Side-chain replacements in a nanobody against Sigma-70 region 4

The target is region 4 of Sigma-70 from Rhodococcus: MSFNDHDDAADLGRARVVVDEAGAAGLARRPWQHPGQPASDGDLVRFTAWTARDARTTDPAVVGAGLRLLASARAELDQSEAGLLFAARGAGMTWTQIADALGLSSAQAAQQRLNRVLTRVTGPDTES

The starting nanobody, numbered sequentially along its chain, is: EVQLVESGGGLVQAGGSLRLSCVASGITIKNKAMAWYRQPPGNERDWVATIYGSFTAYADSVKGRFTVSRDNAKNTLYLQMNSLEPEDTATYYCWDIKRDIWGQGTLVTVSS

Predicted structure:
Amino acid sequence: MSFNDHDDAADLGRARVVVDEAGAAGLARRPWQHPGQPASDGDLVRFTAWTARDARTTDPAVVGAGLRLLASARAELDQSEAGLLFAARGAGMTWTQIADALGLSSAQAAQQRLNRVLTRVTGPDTES
Amino acid sequence: EVQLVESGGGLVQAGGSLRLSCVASGITIKNKAMAWYRQPPGNERDWVATIYGSFTAYADSVKGRFTVSRDNAKNTLYLQMNSLEPEDTATYYCWDIKRDIWGQGTLVTVSS
């Protein structure tokens, strides 16, 4: 059993630095990034996968950092999915229309998807 | 120790209103994903409403009649139920989605 000094946030921070130093610091800023906001973990994972296309030049430390960021990148997509599901209801989409958009077989499946996604997100902001 | 405790259920005539409360202790529910479910007699639990931050979503059967809300100062989740129908008769549960914590439930009976 690991001690509490093993900090998942610190591991993610170290992984982000590795990927930034490998060239991700030069990525173009996204329209939804505030000035000074770092690249999303989704962008860092994509960058890492892109640099790993050529095994002859692939740095295992960079690939390893990308792998460590996968769970965080998936959580970012879950956050976006939750946001889109709420926005779809706010825009007047029926659960049947949402199911169709998600490739699900029923309105009930779409409703269940919302609550299932919410089990995986961390919340709109990290607050105490 | 973490608990969710529902209250406010009771007997009400069709067309009436009730407000359910879910008081959280041992955790802060501000901005967290919370839901209301209901279990009609002899049936499975059915989803009613979800709140996440300021966002809300409802089952089609209750949309326009039920409103989920949260009072951060009282650490309490609410379900305002208007225009009640006999089909709304059920035990109502609150759920902290991420922590997977359920309350004990509060019974609502809607008579015709």
């Amino acid at each position: 059993m690991s001690f509490n000094d093993h900090d998942d946030a610190a591991d993610l921070g170290r992984a982000r630095v590795v990927v930034d130093e490998a060239g991700a610091a030069g990525l173009a800023r996204r329209p939804w990034q505030h000035p000074g906001q770092p690249a999303s973990d989704g962008d860092l994972v994509r960058f890492t996968a892109w640099t790993a296309r050529d095994a002859r030049t692939t740095d295992p430390a960079v690939v390893g950092a990308g792998l460590r960021l996968l769970a965080s990148a998936r959580a970012e997509l879950d956050q976006s999915e939750a946001g889109l599901l709420f926005a779809a209801r706010g825009a007047g989409m029926t659960w049947t229309q949402i199911a169709d958009a998600l490739g699900l077989s029923s309105a009930q499946a779409a409703q269940q998807r919302l609550n299932r996604v919410l089990t995986r997100v961390t919340g709109p902001d990290t607050e105490s | 120790e973490v608990q969710l405790v529902e209250s406010g259920g009771g007997l009400v005539q069709a067309g009436g209103s009730l407000r359910l409360s879910c008081v959280a202790s041992g955790i802060t529910i501000k901005n967290k994903a919370m839901a209301w479910y209901r279990q009609p007699p002899g049936n499975e639990r059915d989803w009613v409403a979800t709140i996440y931050g300021s966002f809300t979503a409802y089952a089609d059967s209750v949309k326009g009649r039920f409103t989920v809300s949260r009072d951060n100062a009282k650490n309490t989740l609410y379900l305002q139920m208007n225009s009640l129908e006999p089909e709304d008769t059920a035990t109502y549960y609150c759920w902290d989605i991420k922590r997977d914590i359920w309350g004990q439930g509060t019974l609502v009976t809607v008579s015709s």

All structures and binding outcomes here are computed predictions, not measurements.

1. Is the A57V mutant worse at binding the target than the starting design? Yes, it is predicted to be worse. Binder A57, in CDR2, rests against target F86, and with valine there the nanobody cannot be placed reliably. The branched side chain may fit poorly in these surroundings, and the start remains the running best.

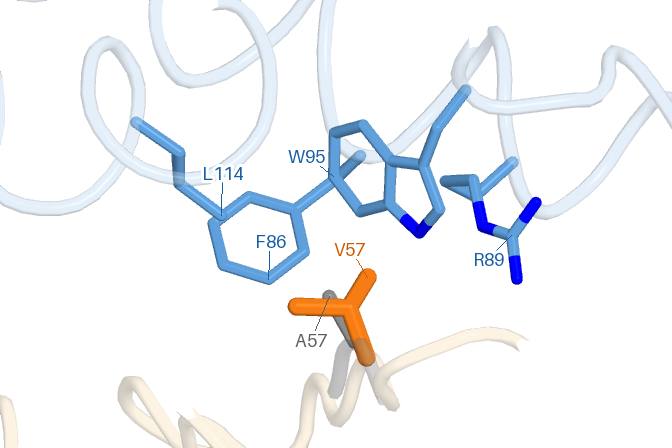
A57V is shown with the old side chain in gray, the new one in orange, and target F86, R89, W95 and L114 in blue. In every panel, a dashed line is a polar contact in that particular model; the text follows the consensus of the predictions, so the two can differ.

2. Does binding rise after T56D+Y58M? No, predicted binding stays about flat, and neither CDR2 replacement is kept. Binder position 56 only grazes target F86 either way. M58 retains the backbone hydrogen bond to target W95 and adds one to target R89, while binder Y52 loses its bond to the backbone of target G123, so gain and loss may cancel.

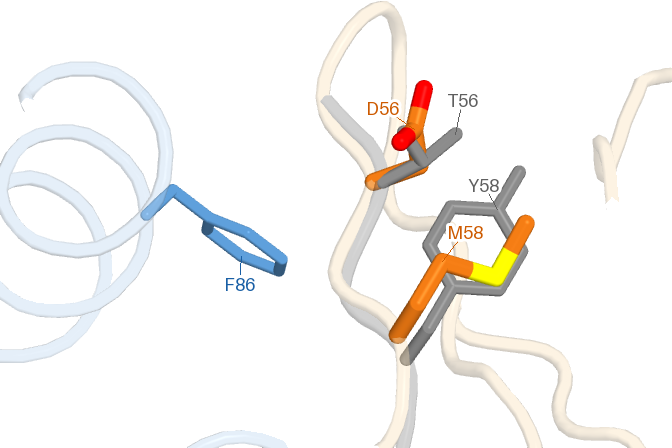
T56D+Y58M is shown beside target F86.

3. Would Y58D make the binder better? Probably, yes: predicted binding improves, and this mutant becomes the running best. D58 hydrogen-bonds through its backbone to target R89 and W95, and its carboxylate forms a salt bridge with that arginine. Binder Y52 again loses its bond to target G123. Since the methionine mutant shows the same hydrogen-bond changes, negative charge near R89 is the likely advantage.

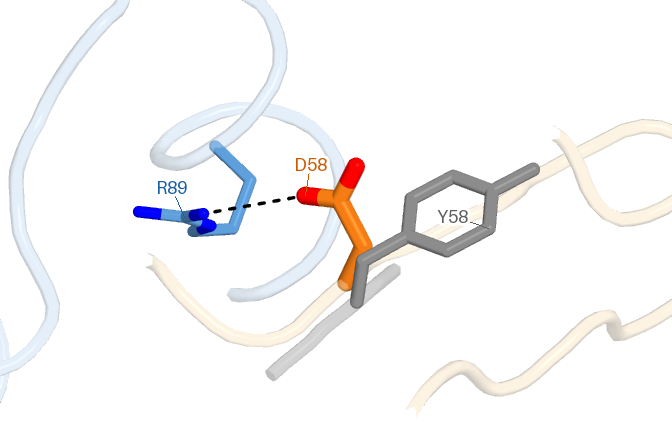
Y58D is shown beside target R89.

4. Does binding to the target drop with R99Y? Yes, it is predicted to drop sharply, so arginine stays. Binder R99, in CDR3, has no lasting contact with the target, yet the tyrosine mutant finds no dependable binding position. The contacts do not explain this loss.

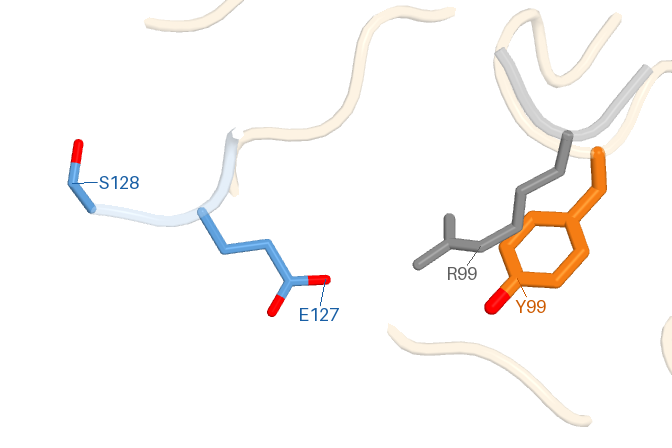
R99Y is shown with target E127 and S128.

5. How does T50F+D58Q fare against the target compared with the running best? It fares far worse in the prediction and is discarded. The two CDR2 replacements remove the hydroxyl of T50, a hydrogen-bond partner of target N115, and the charge that pairs with target R89. No convincing complex emerges. Crowding by the phenyl ring or either lost polar interaction could be responsible.

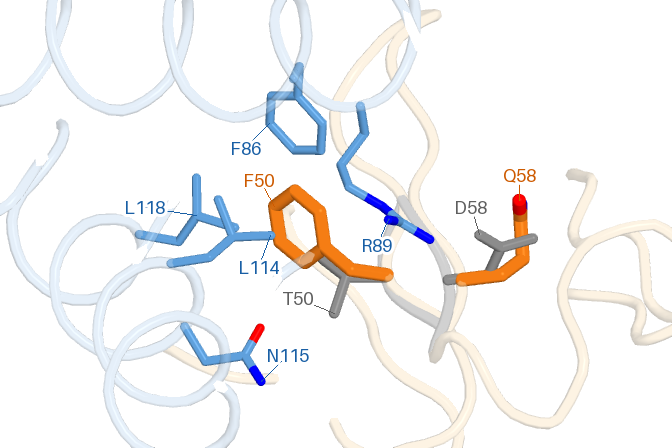
T50F+D58Q is laid onto the earlier design's pose, with target F86, R89, L114, N115 and L118.

6. Is the effect of T56S on affinity enhancing, neutral or detrimental? Neutral, as computed, so T56 stays. Serine lacks threonine's methyl group but brushes target F86 just as lightly, and neighbouring binder A57 picks up a contact with target R89. Position 56 appears to contribute little to this interface.

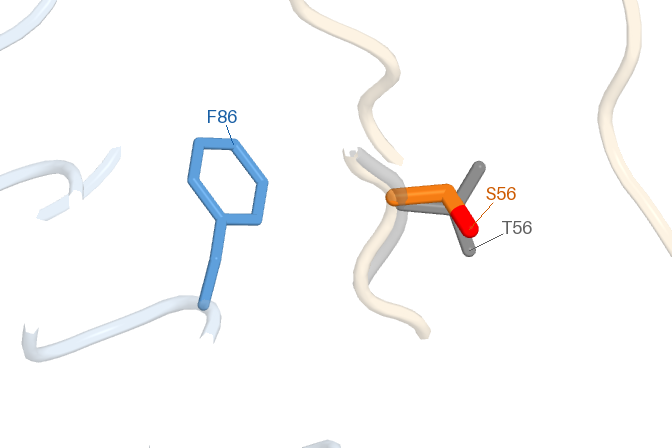
T56S is shown beside target F86.

7. Is the K30Q+D58E mutant worse at binding than the running best? No, it is predicted to be about equivalent, and it is not carried forward. Binder position 30, in CDR1, makes no persistent contact with either side chain. The longer E58 keeps the backbone bonds to target R89 and W95 but loses the salt bridge, while binder T50 gains contact with target L114. Perhaps a nearby negative charge is enough, or the new packing compensates.

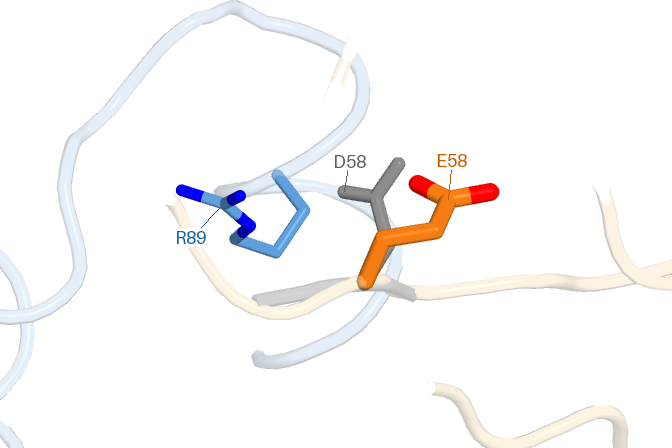
D58E is shown beside target R89.

8. Does binding rise after Y52W+I97A? Yes, predicted binding rises, and both replacements enter the running best. In CDR2, Y52 hydrogen-bonds to target Q79 and lies against F86, L118 and V121. Tryptophan gives up that bond but keeps the packing, extends it to target A82 and the T122 to P124 loop, and hydrogen-bonds to the T122 backbone. In CDR3, the smaller A97 still meets target L118 and T119 but no longer N115. Binder F55 gains contact with target P124, as does binder W95 with target T119, while binder Y37 and K98 lose their hydrogen bonds to target N115 and V121, respectively. The broad indole ring plausibly covers this largely nonpolar surface better, though its effect cannot be separated from that of I97A.

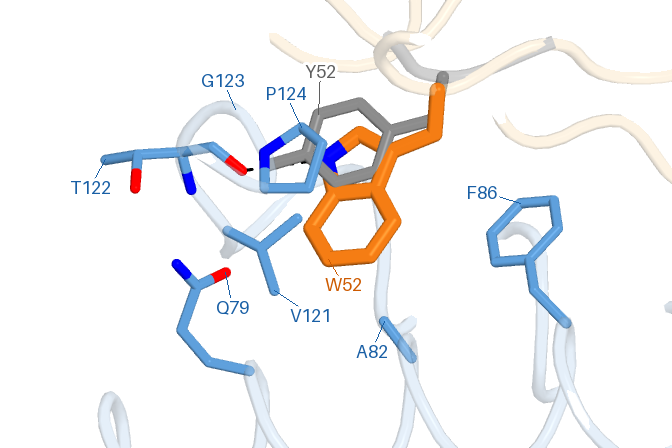
Y52W is shown with target Q79, A82, F86 and V121 to P124.

9. Would W52S+K98L make the binder better? Probably not; it looks far worse in the model and is dropped. Serine is too small to span the target helix and loop as tryptophan does, and the mutant has no reliable placement. Binder K98, in CDR3, only skims target T119 and V121, so the missing ring is the likelier cause, although both change together.

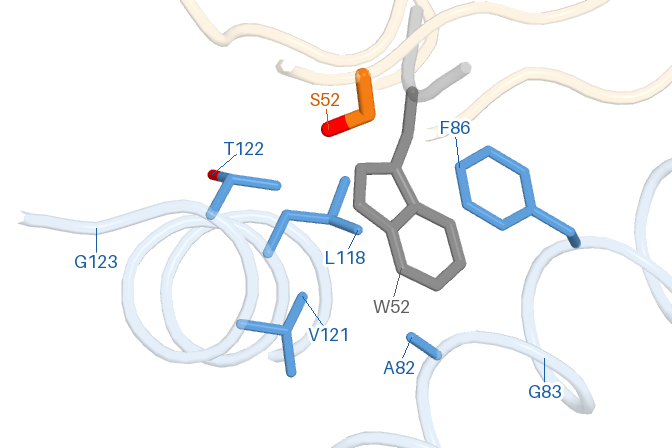
W52S is shown with target A82, G83, F86, L118 and V121 to G123.

10. Does binding drop in the A33R+A59V mutant? Yes, predicted binding drops steeply, and neither replacement stays. R33, in CDR1, touches target L118 as alanine does, and V59, in CDR2, remains at the fringe of target R89, W95 and Q111. Binder D60 gains contact with target W95, but binder T50 loses its hydrogen bond to target N115, and binder W52 loses both its bond and its packing with target T122. The added bulk, perhaps arginine's against a nonpolar leucine, may push these partners apart.

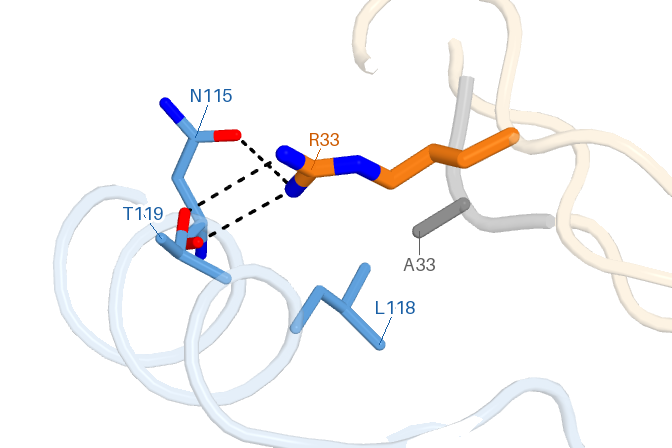
A33R is shown with target N115, L118 and T119.

11. How does F55N fare compared with the running best? It is predicted to fare much worse, so F55 stays. This CDR2 ring lies against target F86 and P124, and with asparagine in its place no trustworthy complex forms. A short polar amide is probably a poor partner for these nonpolar rings.

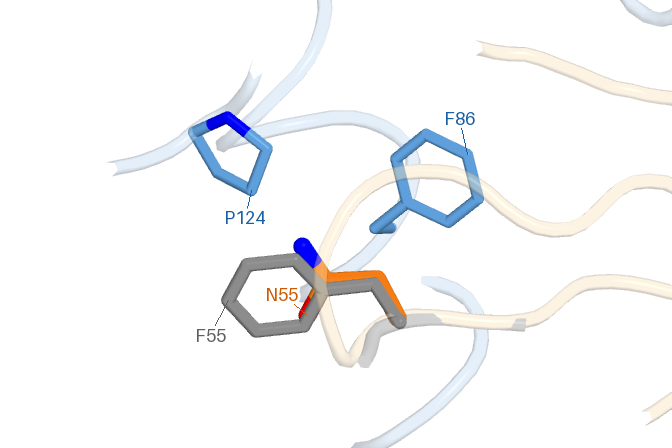
F55N is laid onto the earlier design's pose, with target F86 and P124.

12. Is T50I+S54R enhancing, neutral or detrimental for affinity? Strongly detrimental, by prediction, and the pair is set aside. Isoleucine cannot supply threonine's hydrogen bond to target N115, while binder S54, also in CDR2, has no regular contact to lose. The mutant's position on the target is uncertain. Together with mutant 5, this suggests that position 50 suits a small polar residue, but neither mutant isolates it.

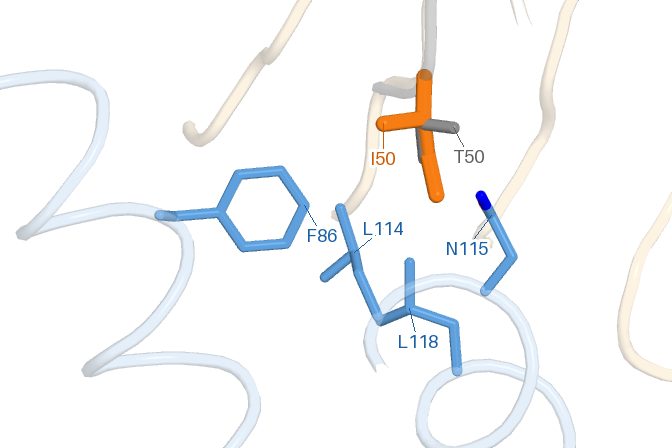
T50I is laid onto the earlier design's pose, with target F86, L114, N115 and L118.

13. Is the W52L mutant worse at binding than the running best? Yes, it is predicted to be far worse, and tryptophan is retained. Leucine reaches only target F86, giving up A82, L118 and the V121 to P124 loop, including the T122 hydrogen bond. Binder F55 also parts from target P124 and binder A97 from target T119, though binder T50 gains target L118. This single replacement suggests that being hydrophobic is not enough here: the indole's reach, and perhaps its hydrogen bond, matter.

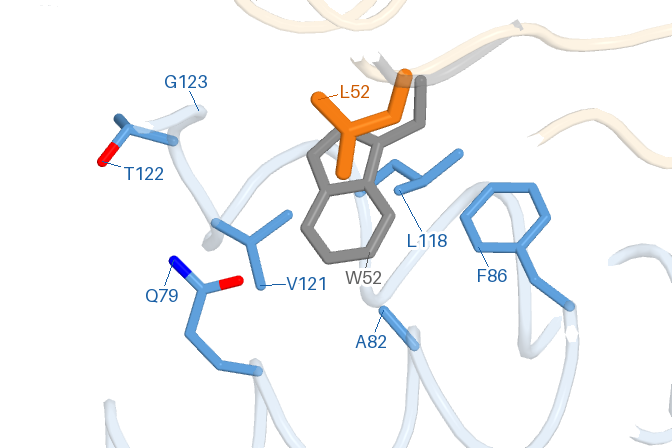
W52L is shown with target Q79, A82, F86, L118 and V121 to G123.

14. Does binding rise after A57V+A59D? Yes, it rises in the prediction, making this the running best. Where A57 meets only target F86, V57 also reaches target R89 and W95. D59 turns a glancing contact into a hydrogen bond with target Q111, whose amide is a natural partner for a carboxylate. Binder W52 trades packing against target T122 for G83. Because A57V alone hurts the starting design, valine's value probably depends on D59 or the earlier replacements, or else D59 outweighs its cost.

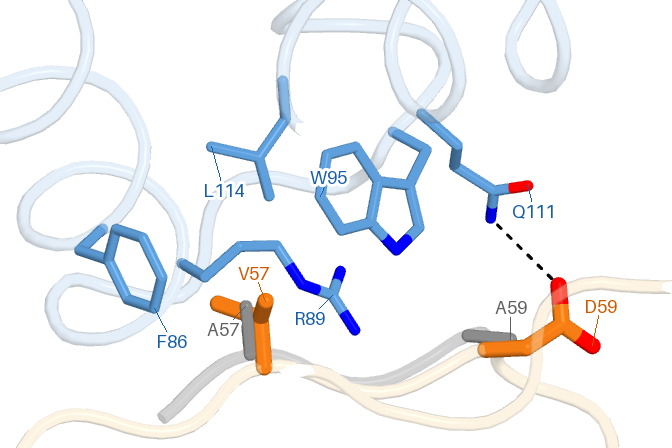
A57V+A59D is shown with target F86, R89, W95, Q111 and L114.

15. Would A33I+V57L make the binder better? Probably not; predicted binding looks far worse, and the pair is not kept. I33 still meets target L118, L57 still meets target F86, R89 and W95, and binder D60 even gains a hydrogen bond to the backbone of target W95. These contacts do not account for the loss, though both side chains grow and may exceed the available room.

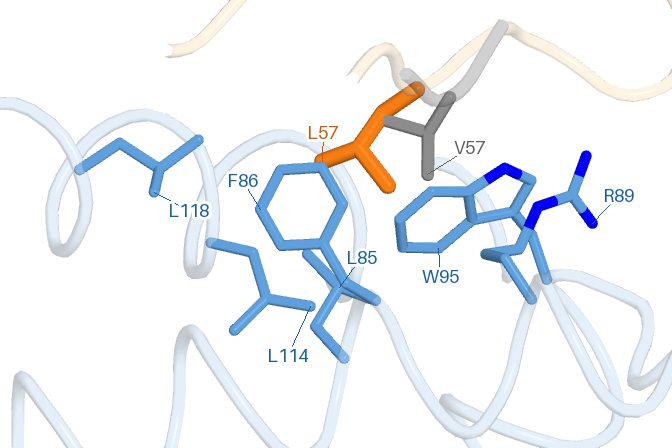
V57L is shown with target L85, F86, R89, W95, L114 and L118.

16. Does binding drop with F55R+V57A? No, it is predicted to hold about steady, leaving the running best unchanged. R55 keeps contact with target F86 but not P124, and A57 touches target F86 and W95 but not R89. Arginine's long carbon chain may offer packing that asparagine cannot. The result also hints that valine is dispensable once D59 is present.

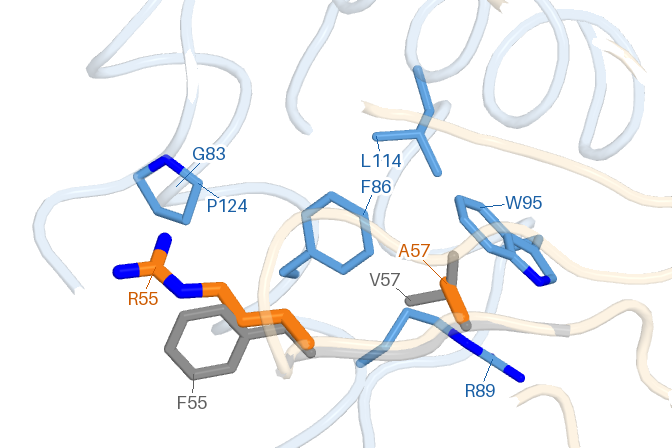
F55R+V57A is shown with target G83, F86, R89, W95, L114 and P124.

17. How does F55L fare compared with the running best? It fares about equally in the prediction, and F55 remains. Leucine preserves the contact with target F86 and loses the one with P124. As with arginine, covering F86 seems to be what counts, and an aromatic ring appears optional.

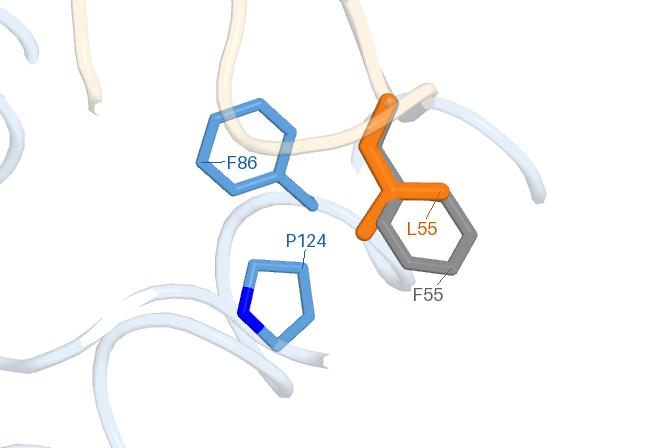
F55L is shown with target F86 and P124.

The best design overall is mutant 14, which carries Y52W+A57V+Y58D+A59D+I97A. It is predicted to bind far better than the start, with moderate confidence in its modelled interface. Its sequence is: EVQLVESGGGLVQAGGSLRLSCVASGITIKNKAMAWYRQPPGNERDWVATIWGSFTVDDDSVKGRFTVSRDNAKNTLYLQMNSLEPEDTATYYCWDAKRDIWGQGTLVTVSS

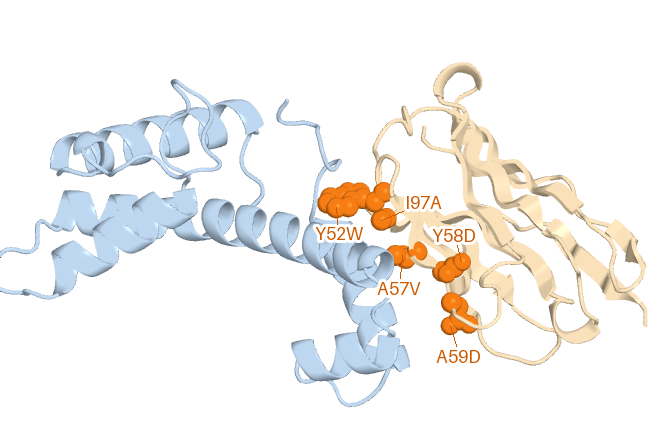
The whole final complex is shown with the target in pale blue, the binder in pale orange, and side chains that differ from the start as orange spheres.

The predictions favor a binder whose CDR2 carries most of the interface. On the nonpolar side, they favor tryptophan at 52, reaching from target F86 and L118 to the V121 to P124 loop. Binder position 55 suits a side chain able to cover target F86, such as phenylalanine or leucine, and position 57 a small one, alanine or, in suitable surroundings, valine.

On the polar side, they favor an acidic residue at 58 near target R89, which also pairs with binder framework D60, along with aspartate at 59 for target Q111 and threonine at 50 for target N115. Binder W47 and W95 add packing around target N115, while binder A33 and A97 sit against target L118.

The predictions argue against shrinking binder position 52, placing a short polar residue at 55, or exchanging R99 for tyrosine, although that last loss is unexplained. Larger side chains at 33 and 50, and leucine at 57, also look best avoided, though that evidence comes only from paired replacements.